# Reading a minibinder interface on a Ruminococcus PII-like signaling protein

The target, a PII-like signaling protein from Ruminococcus, or possibly one domain of it: MFCRLYMHTSLSREGVLAILEKHFGKAKKLGLSVCSFGRFDIMIRKNNEFHAEKLRMYPDGFLYYELTAEVEIYKDIVPTMNEISKALWSAGIPTVISCDKEEELNRYIMGL

The starting binder, a 90-residue helical miniprotein: MIDEMIAITERVAAGEEGIREEAERGAEALRRQPELLGDDELPSYLIRLFEAYIEARESGNPDRIRMAIGEAEDILEDAREVRARRAAAS

Co-folded model of the target and the binder:
Amino acid sequence: MFCRLYMHTSLSREGVLAILEKHFGKAKKLGLSVCSFGRFDIMIRKNNEFHAEKLRMYPDGFLYYELTAEVEIYKDIVPTMNEISKALWSAGIPTVISCDKEEELNRYIMGL
Amino acid sequence: MIDEMIAITERVAAGEEGIREEAERGAEALRRQPELLGDDELPSYLIRLFEAYIEARESGNPDRIRMAIGEAEDILEDAREVRARRAAAS
Repeated sequence: MFCRLYMHTSLSREGVLAILEKHFGKAKKLGLSVCSFGRFDIMIRKNNEFHAEKLRMYPDGFLYYELTAEVEIYKDIVPTMNEISKALWSAGIPTVISCDKEEELNRYIMGL
Repeated sequence: MIDEMIAITERVAAGEEGIREEAERGAEALRRQPELLGDDELPSYLIRLFEAYIEARESGNPDRIRMAIGEAEDILEDAREVRARRAAAS
């Protein structure tokens, strides 16, 4: 299953990756920016649409957060999404998960 | 060699269709002579990218294609820096 994350943080891509490694174990590099945790693969990128004022807008301000990630989840989809979200929120990173197939469900899951 | 690899990577980053043979040849050339790039890590990143893009295109999965395009954009930045460093050293 493929999801996109939007992360509201001043941390670098490497800083966010370090938080995930703390929860899920050391990542295996699959490429320059793509990392694997076994259960999921993730590519963290700067958000080209970042906007410091628009990110406060409701309900779509998350589209303007500082970082995005592309995530492919291979097993235990819902628990894995919840663990990723929990890890980031516990580190003080407000995170929104978006999946194209389940846009309405994503809003429900994002009910923090 | 590095100019050719950058050109292939630019086509991946643009999401260009129909470059399977070019990407395969690029990956094979890098396997044979990775030292020609003048960087220790770049050859393996390029080989993995080209293979991932071929696989993503064959799958027809738009999410996998976008992921490969994003990886290509990041690798392209690195590859251009390597080229610039080598040009300055010559």

The site combines a target loop, Lys29 to Val34, with strand residues including Phe2, Met43 and Arg45, and with Arg13 on a helix. The binder's fourth helix makes most of the contacts, while its third meets the loop.

All structures and outcomes here are computed, and none was measured in a laboratory. Each variant is made from, and compared with, the best design so far, called the parent.

## 1. Y45H and G70Q

Binder Tyr45, on helix 3, rests against target Lys29, Gly31 and Leu32. Binder Gly70, on helix 4, grazes target Met43 and Arg45. True or false: the Y45H/G70Q variant binds less tightly than the parent?

Prediction: True, much less tightly. No reliable pose emerges, and either mutation could be responsible.

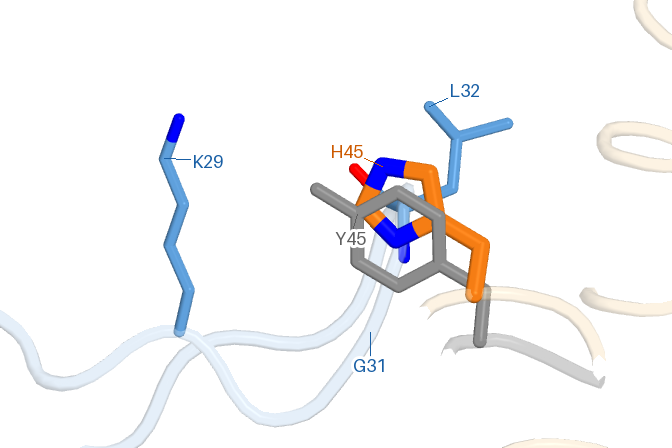
Y45H beside target Lys29, Gly31 and Leu32, with the old side chain gray, the new one orange and target residues blue. Each close-up shows one of several predicted models, with close polar atoms joined by dashes; the text follows the consensus of the predictions, so the two can differ.

## 2. M67L and I75V

On binder helix 4, Met67 lies against target Val34 and Met43, and Ile75 against target Leu32. Is M67L with I75V an improvement or a regression in binding?

Prediction: A large regression, leaving the binder's placement uncertain. Branched leucine may fit poorly where flexible methionine sat, although this variant cannot separate the two mutations.

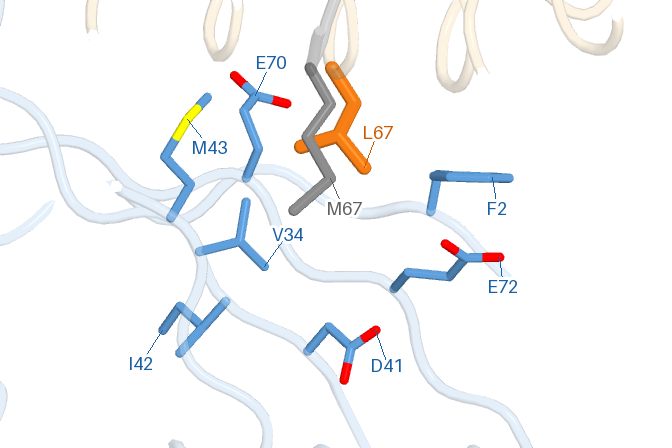
M67L among target residues including Phe2, Val34 and Met43.

## 3. D63W

Binder Asp63, on helix 4, touches target Phe2 and sits near the like charge of target Asp100. Does D63W raise binding?

Prediction: It doesn't; it lowers it. The new contacts are unresolved, but tryptophan's bulk may cost more than removing the repulsion gains.

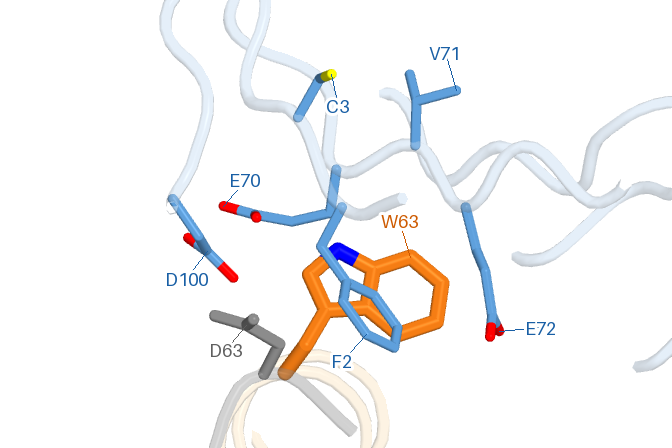
D63W near target Phe2, Glu72 and Asp100.

## 4. V12I and Y45D

Binder Val12, on helix 1, has no lasting target contact, whereas binder Tyr45 covers part of the target loop. Does V12I with Y45D improve complementarity?

Prediction: No, binding worsens greatly, with no dependable pose. Trading a ring for a short acid beside target Leu32 is the likelier cause, though V12I may contribute.

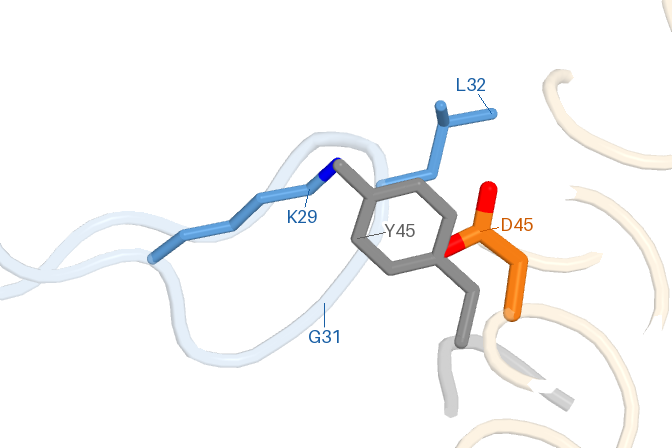
Y45D with target Lys29, Gly31 and Leu32.

## 5. Y45V

Here only binder Tyr45 changes, at its contact with target Lys29, Gly31 and Leu32. Can Y45V be regarded as beneficial for engaging the target?

Prediction: No, it is detrimental. Valine cannot be placed with confidence, but the loss suggests that hydrophobicity is insufficient without tyrosine's reach and broad face.

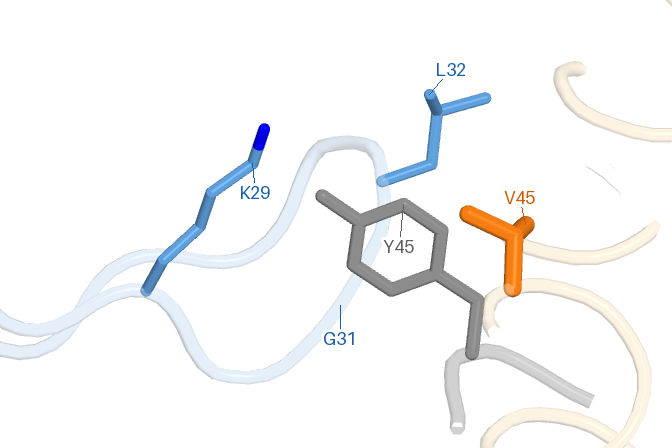
Y45V next to target Lys29, Gly31 and Leu32.

## 6. D63N and G70L

Binder Asp63 neighbors target Phe2 and Asp100, and binder Gly70 faces target Met43 and Arg45. True or false: D63N with G70L weakens binding?

Prediction: True, severely, and no clear pose remains. Asparagine removes the charge with little change in size, so crowding by leucine is a plausible but unproven cause.

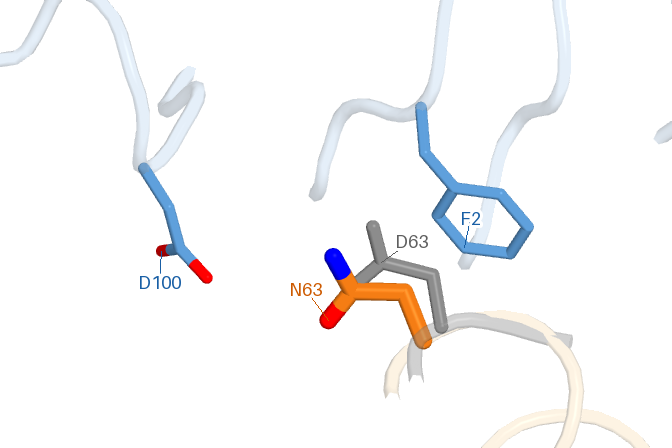
D63N, overlaid on the parent's pose, with target Phe2 and Asp100.

## 7. M67V

Binder Met67 spans target Val34 in the loop and Met43 on a strand. For binding, is M67V an improvement or a regression?

Prediction: A large regression. The bound arrangement is uncertain, but valine probably lacks the reach to bridge these residues, and its beta branching is less suited to a helix.

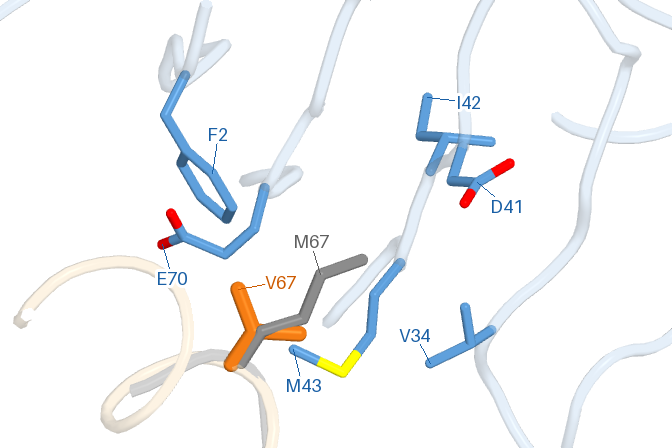
M67V, overlaid on the parent's pose, near target Phe2, Val34 and Met43.

## 8. M67G and D74N

Binder Met67 contacts target Val34 and Met43. Binder Asp74, also on helix 4, forms salt bridges with target Arg13 and Arg45 and a hydrogen bond to Ser33. Does M67G with D74N raise binding?

Prediction: It doesn't; binding drops sharply, without a trustworthy pose. Glycine removes a hydrophobic side chain and asparagine removes the charge that paired with the arginines, so both may hurt.

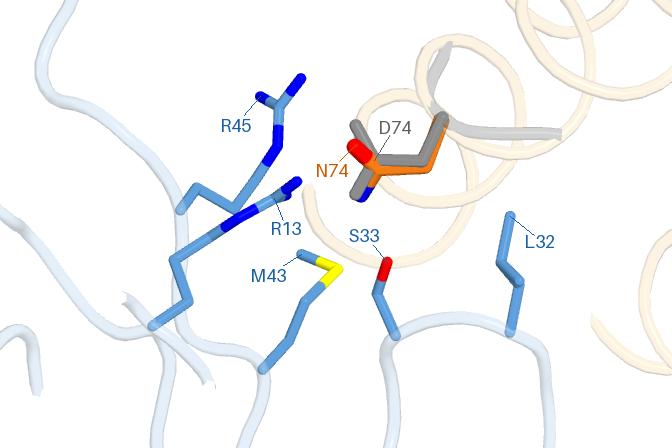
D74N, overlaid on the parent's pose, with target Arg13, Ser33 and Arg45.

## 9. Y45I and G70M

Binder Tyr45 leans on the target loop, and binder Gly70 skims target Met43 and Arg45. Does Y45I with G70M improve the fit at the interface?

Prediction: No, binding is far worse, and the contacts cannot be read. Isoleucine may be a poor substitute for the ring, and methionine may need more room than glycine leaves.

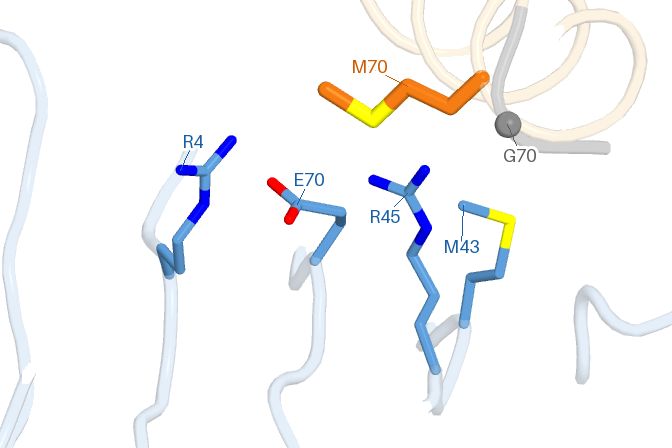
G70M with target Arg4, Met43, Arg45 and Glu70.

## 10. G70D and D74M

Binder Gly70 lies near target Arg45, while binder Asp74 pairs with both that arginine and target Arg13. Can G70D with D74M be considered beneficial?

Prediction: No, it is strongly detrimental and yields no convincing pose. An acid one helical turn earlier apparently cannot replace the lost salt bridges, and may itself crowd the site.

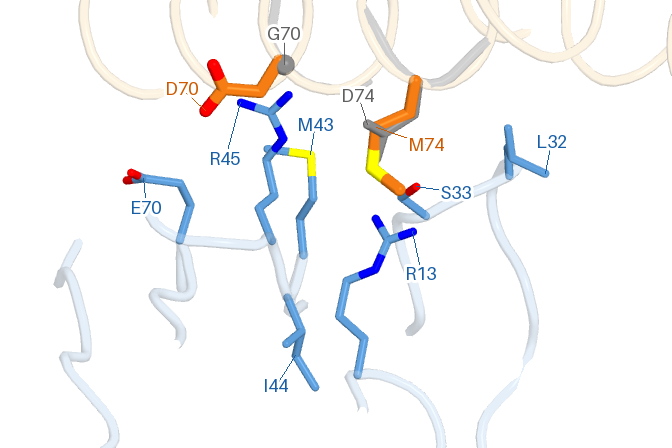
D74M and G70D, overlaid on the parent's pose, near target Arg13, Met43 and Arg45.

## 11. D78Y

Binder Asp78, farther along helix 4, only brushes target Leu32. True or false: the D78Y variant binds less tightly than the parent?

Prediction: False; it binds much more tightly, and D78Y is carried forward. Tyrosine also makes only glancing contact with Leu32, so the contacts do not explain the gain. An aromatic ring may simply suit this hydrophobic neighbor better than a charge does.

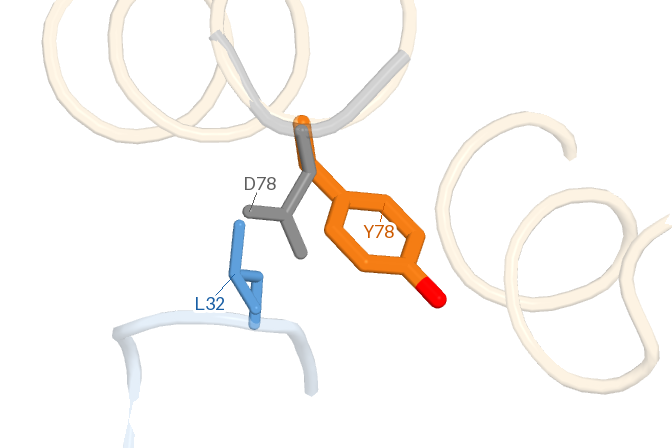
D78Y beside target Leu32.

## 12. R64W and E71Q

On helix 4, binder Arg64 touches target Phe2 and forms a salt bridge with target Glu72. Binder Glu71 lies along target Gly31 to Val34, hydrogen bonding to the backbone of Leu32, Ser33 and Val34. Is R64W with E71Q an improvement or a regression in binding?

Prediction: A large regression, with no well-defined pose. Tryptophan cannot keep the salt bridge, and glutamine may hold the backbone less well than a carboxylate. Either could account for the loss.

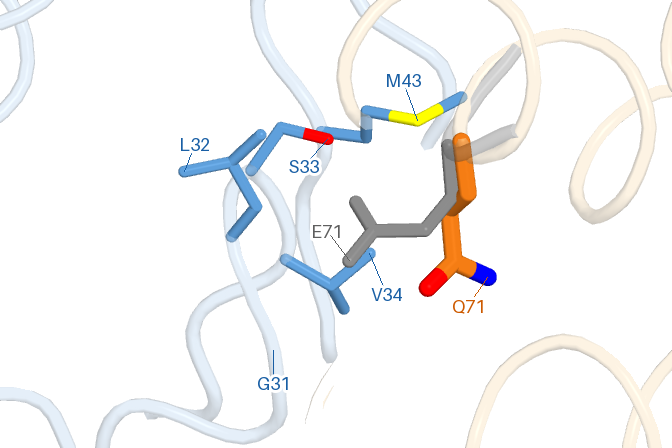
E71Q with target Gly31 to Val34 and Met43.

## 13. R48V

Binder Arg48, on helix 3, just reaches target Leu30. Does R48V raise binding?

Prediction: It doesn't; binding is about flat, and the parent stays. Valine's contact with Leu30 is equally marginal, suggesting that neither side chain contributes much.

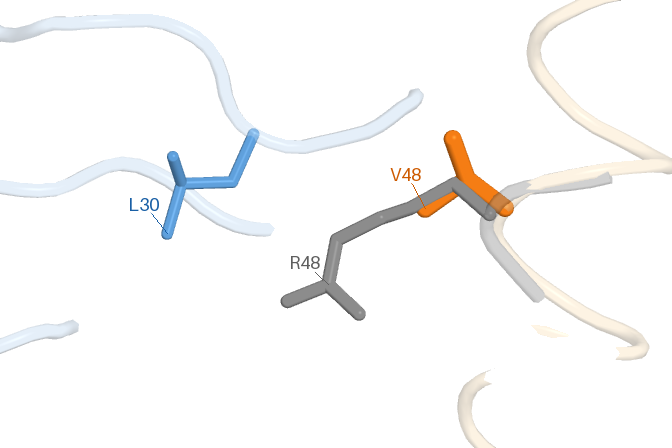
R48V beside target Leu30.

## 14. R48Y and I75V

Binder Arg48 grazes target Leu30, and binder Ile75 rests on target Leu32. Does R48Y with I75V improve complementarity?

Prediction: Yes, binding improves, and both mutations join D78Y in the parent. Binder Tyr48 settles against target Leu30, Gly31 and Val34, Val75 keeps the Leu32 contact, and binder Tyr45 regains contact with target Lys29. Wider coverage of the loop is a plausible reason, though neither mutation is tested alone.

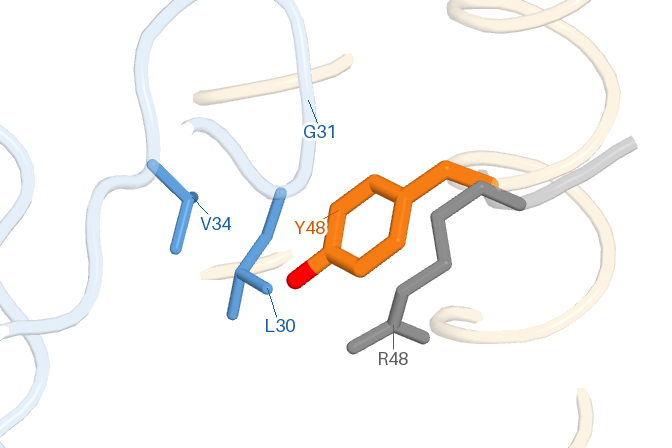
R48Y with target Leu30, Gly31 and Val34.

## 15. Y48F and G70S

Binder Tyr48 now covers target Leu30, Gly31 and Val34, while binder Gly70 scarcely meets target Met43 and Arg45. Can Y48F with G70S be regarded as beneficial?

Prediction: No, it is detrimental. Phenylalanine keeps the ring's contacts, and serine presses against Met43 and Arg45. However, binder Met67 loses target Asp41 and Ile42, and binder Glu71 loses target Gly31. Serine may nudge helix 4 out of place, although the missing tyrosine hydroxyl could also matter.

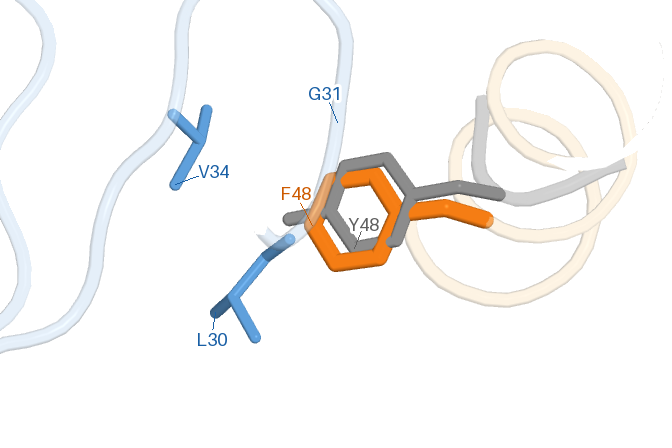
Y48F next to target Leu30, Gly31 and Val34.

## 16. E71D

Binder Glu71 contacts target Gly31, Leu32 and Val34 and hydrogen bonds to the backbone from Leu32 to Val34. True or false: the E71D variant binds less tightly than the parent?

Prediction: True, it binds less tightly. Aspartate keeps only the Ser33 backbone bond and the Val34 contact. Binder Tyr45 gains a hydrogen bond to target Lys29, and binder Asp63 is no longer close to target Asp100, but these changes apparently fail to compensate. With the charge unchanged, shorter reach is the likely problem.

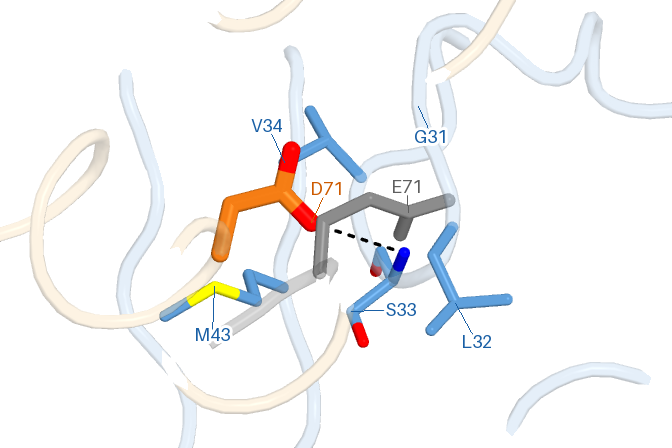
E71D with target Gly31 to Val34 and Met43.

## The best design overall

The best design carries R48Y, I75V and D78Y. It has a confidently modelled interface and is predicted to bind far better than the start.

Its sequence: MIDEMIAITERVAAGEEGIREEAERGAEALRRQPELLGDDELPSYLIYLFEAYIEARESGNPDRIRMAIGEAEDVLEYAREVRARRAAAS

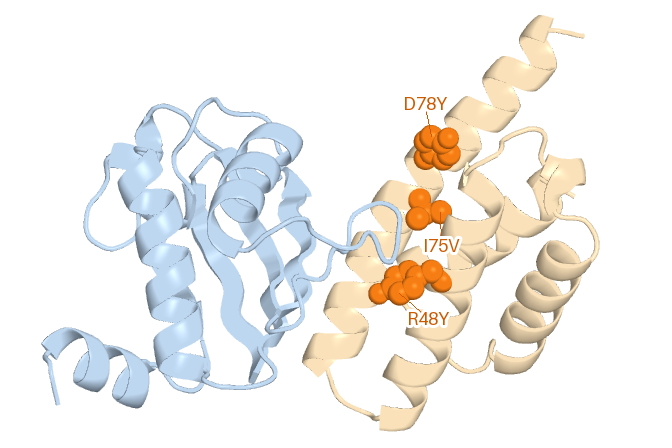
The final complex, with the target pale blue, the binder pale orange and side chains that differ from the start as orange spheres.

## What does this target want from a binder?

The predictions favor aromatic and hydrophobic cover for the target loop: binder Tyr45 and Tyr48 around target Gly31, and binder Val75 and Tyr78 against target Leu32, where both sit in the final model.

Along binder helix 4, they favor long, flexible Met67 reaching target Phe2, Val34 and Met43, and Glu71 with enough length to engage the loop backbone. They also favor Asp74 facing target Arg13 and Arg45, and glycine at binder position 70, although these two change only in paired mutations.

The predictions argue against smaller or nonaromatic residues at binder position 45, short or branched ones at 67, tryptophan at 63 and a shorter acid at 71. More tentatively, they discourage adding a side chain at 70 or removing the charges at 64, 71 and 74.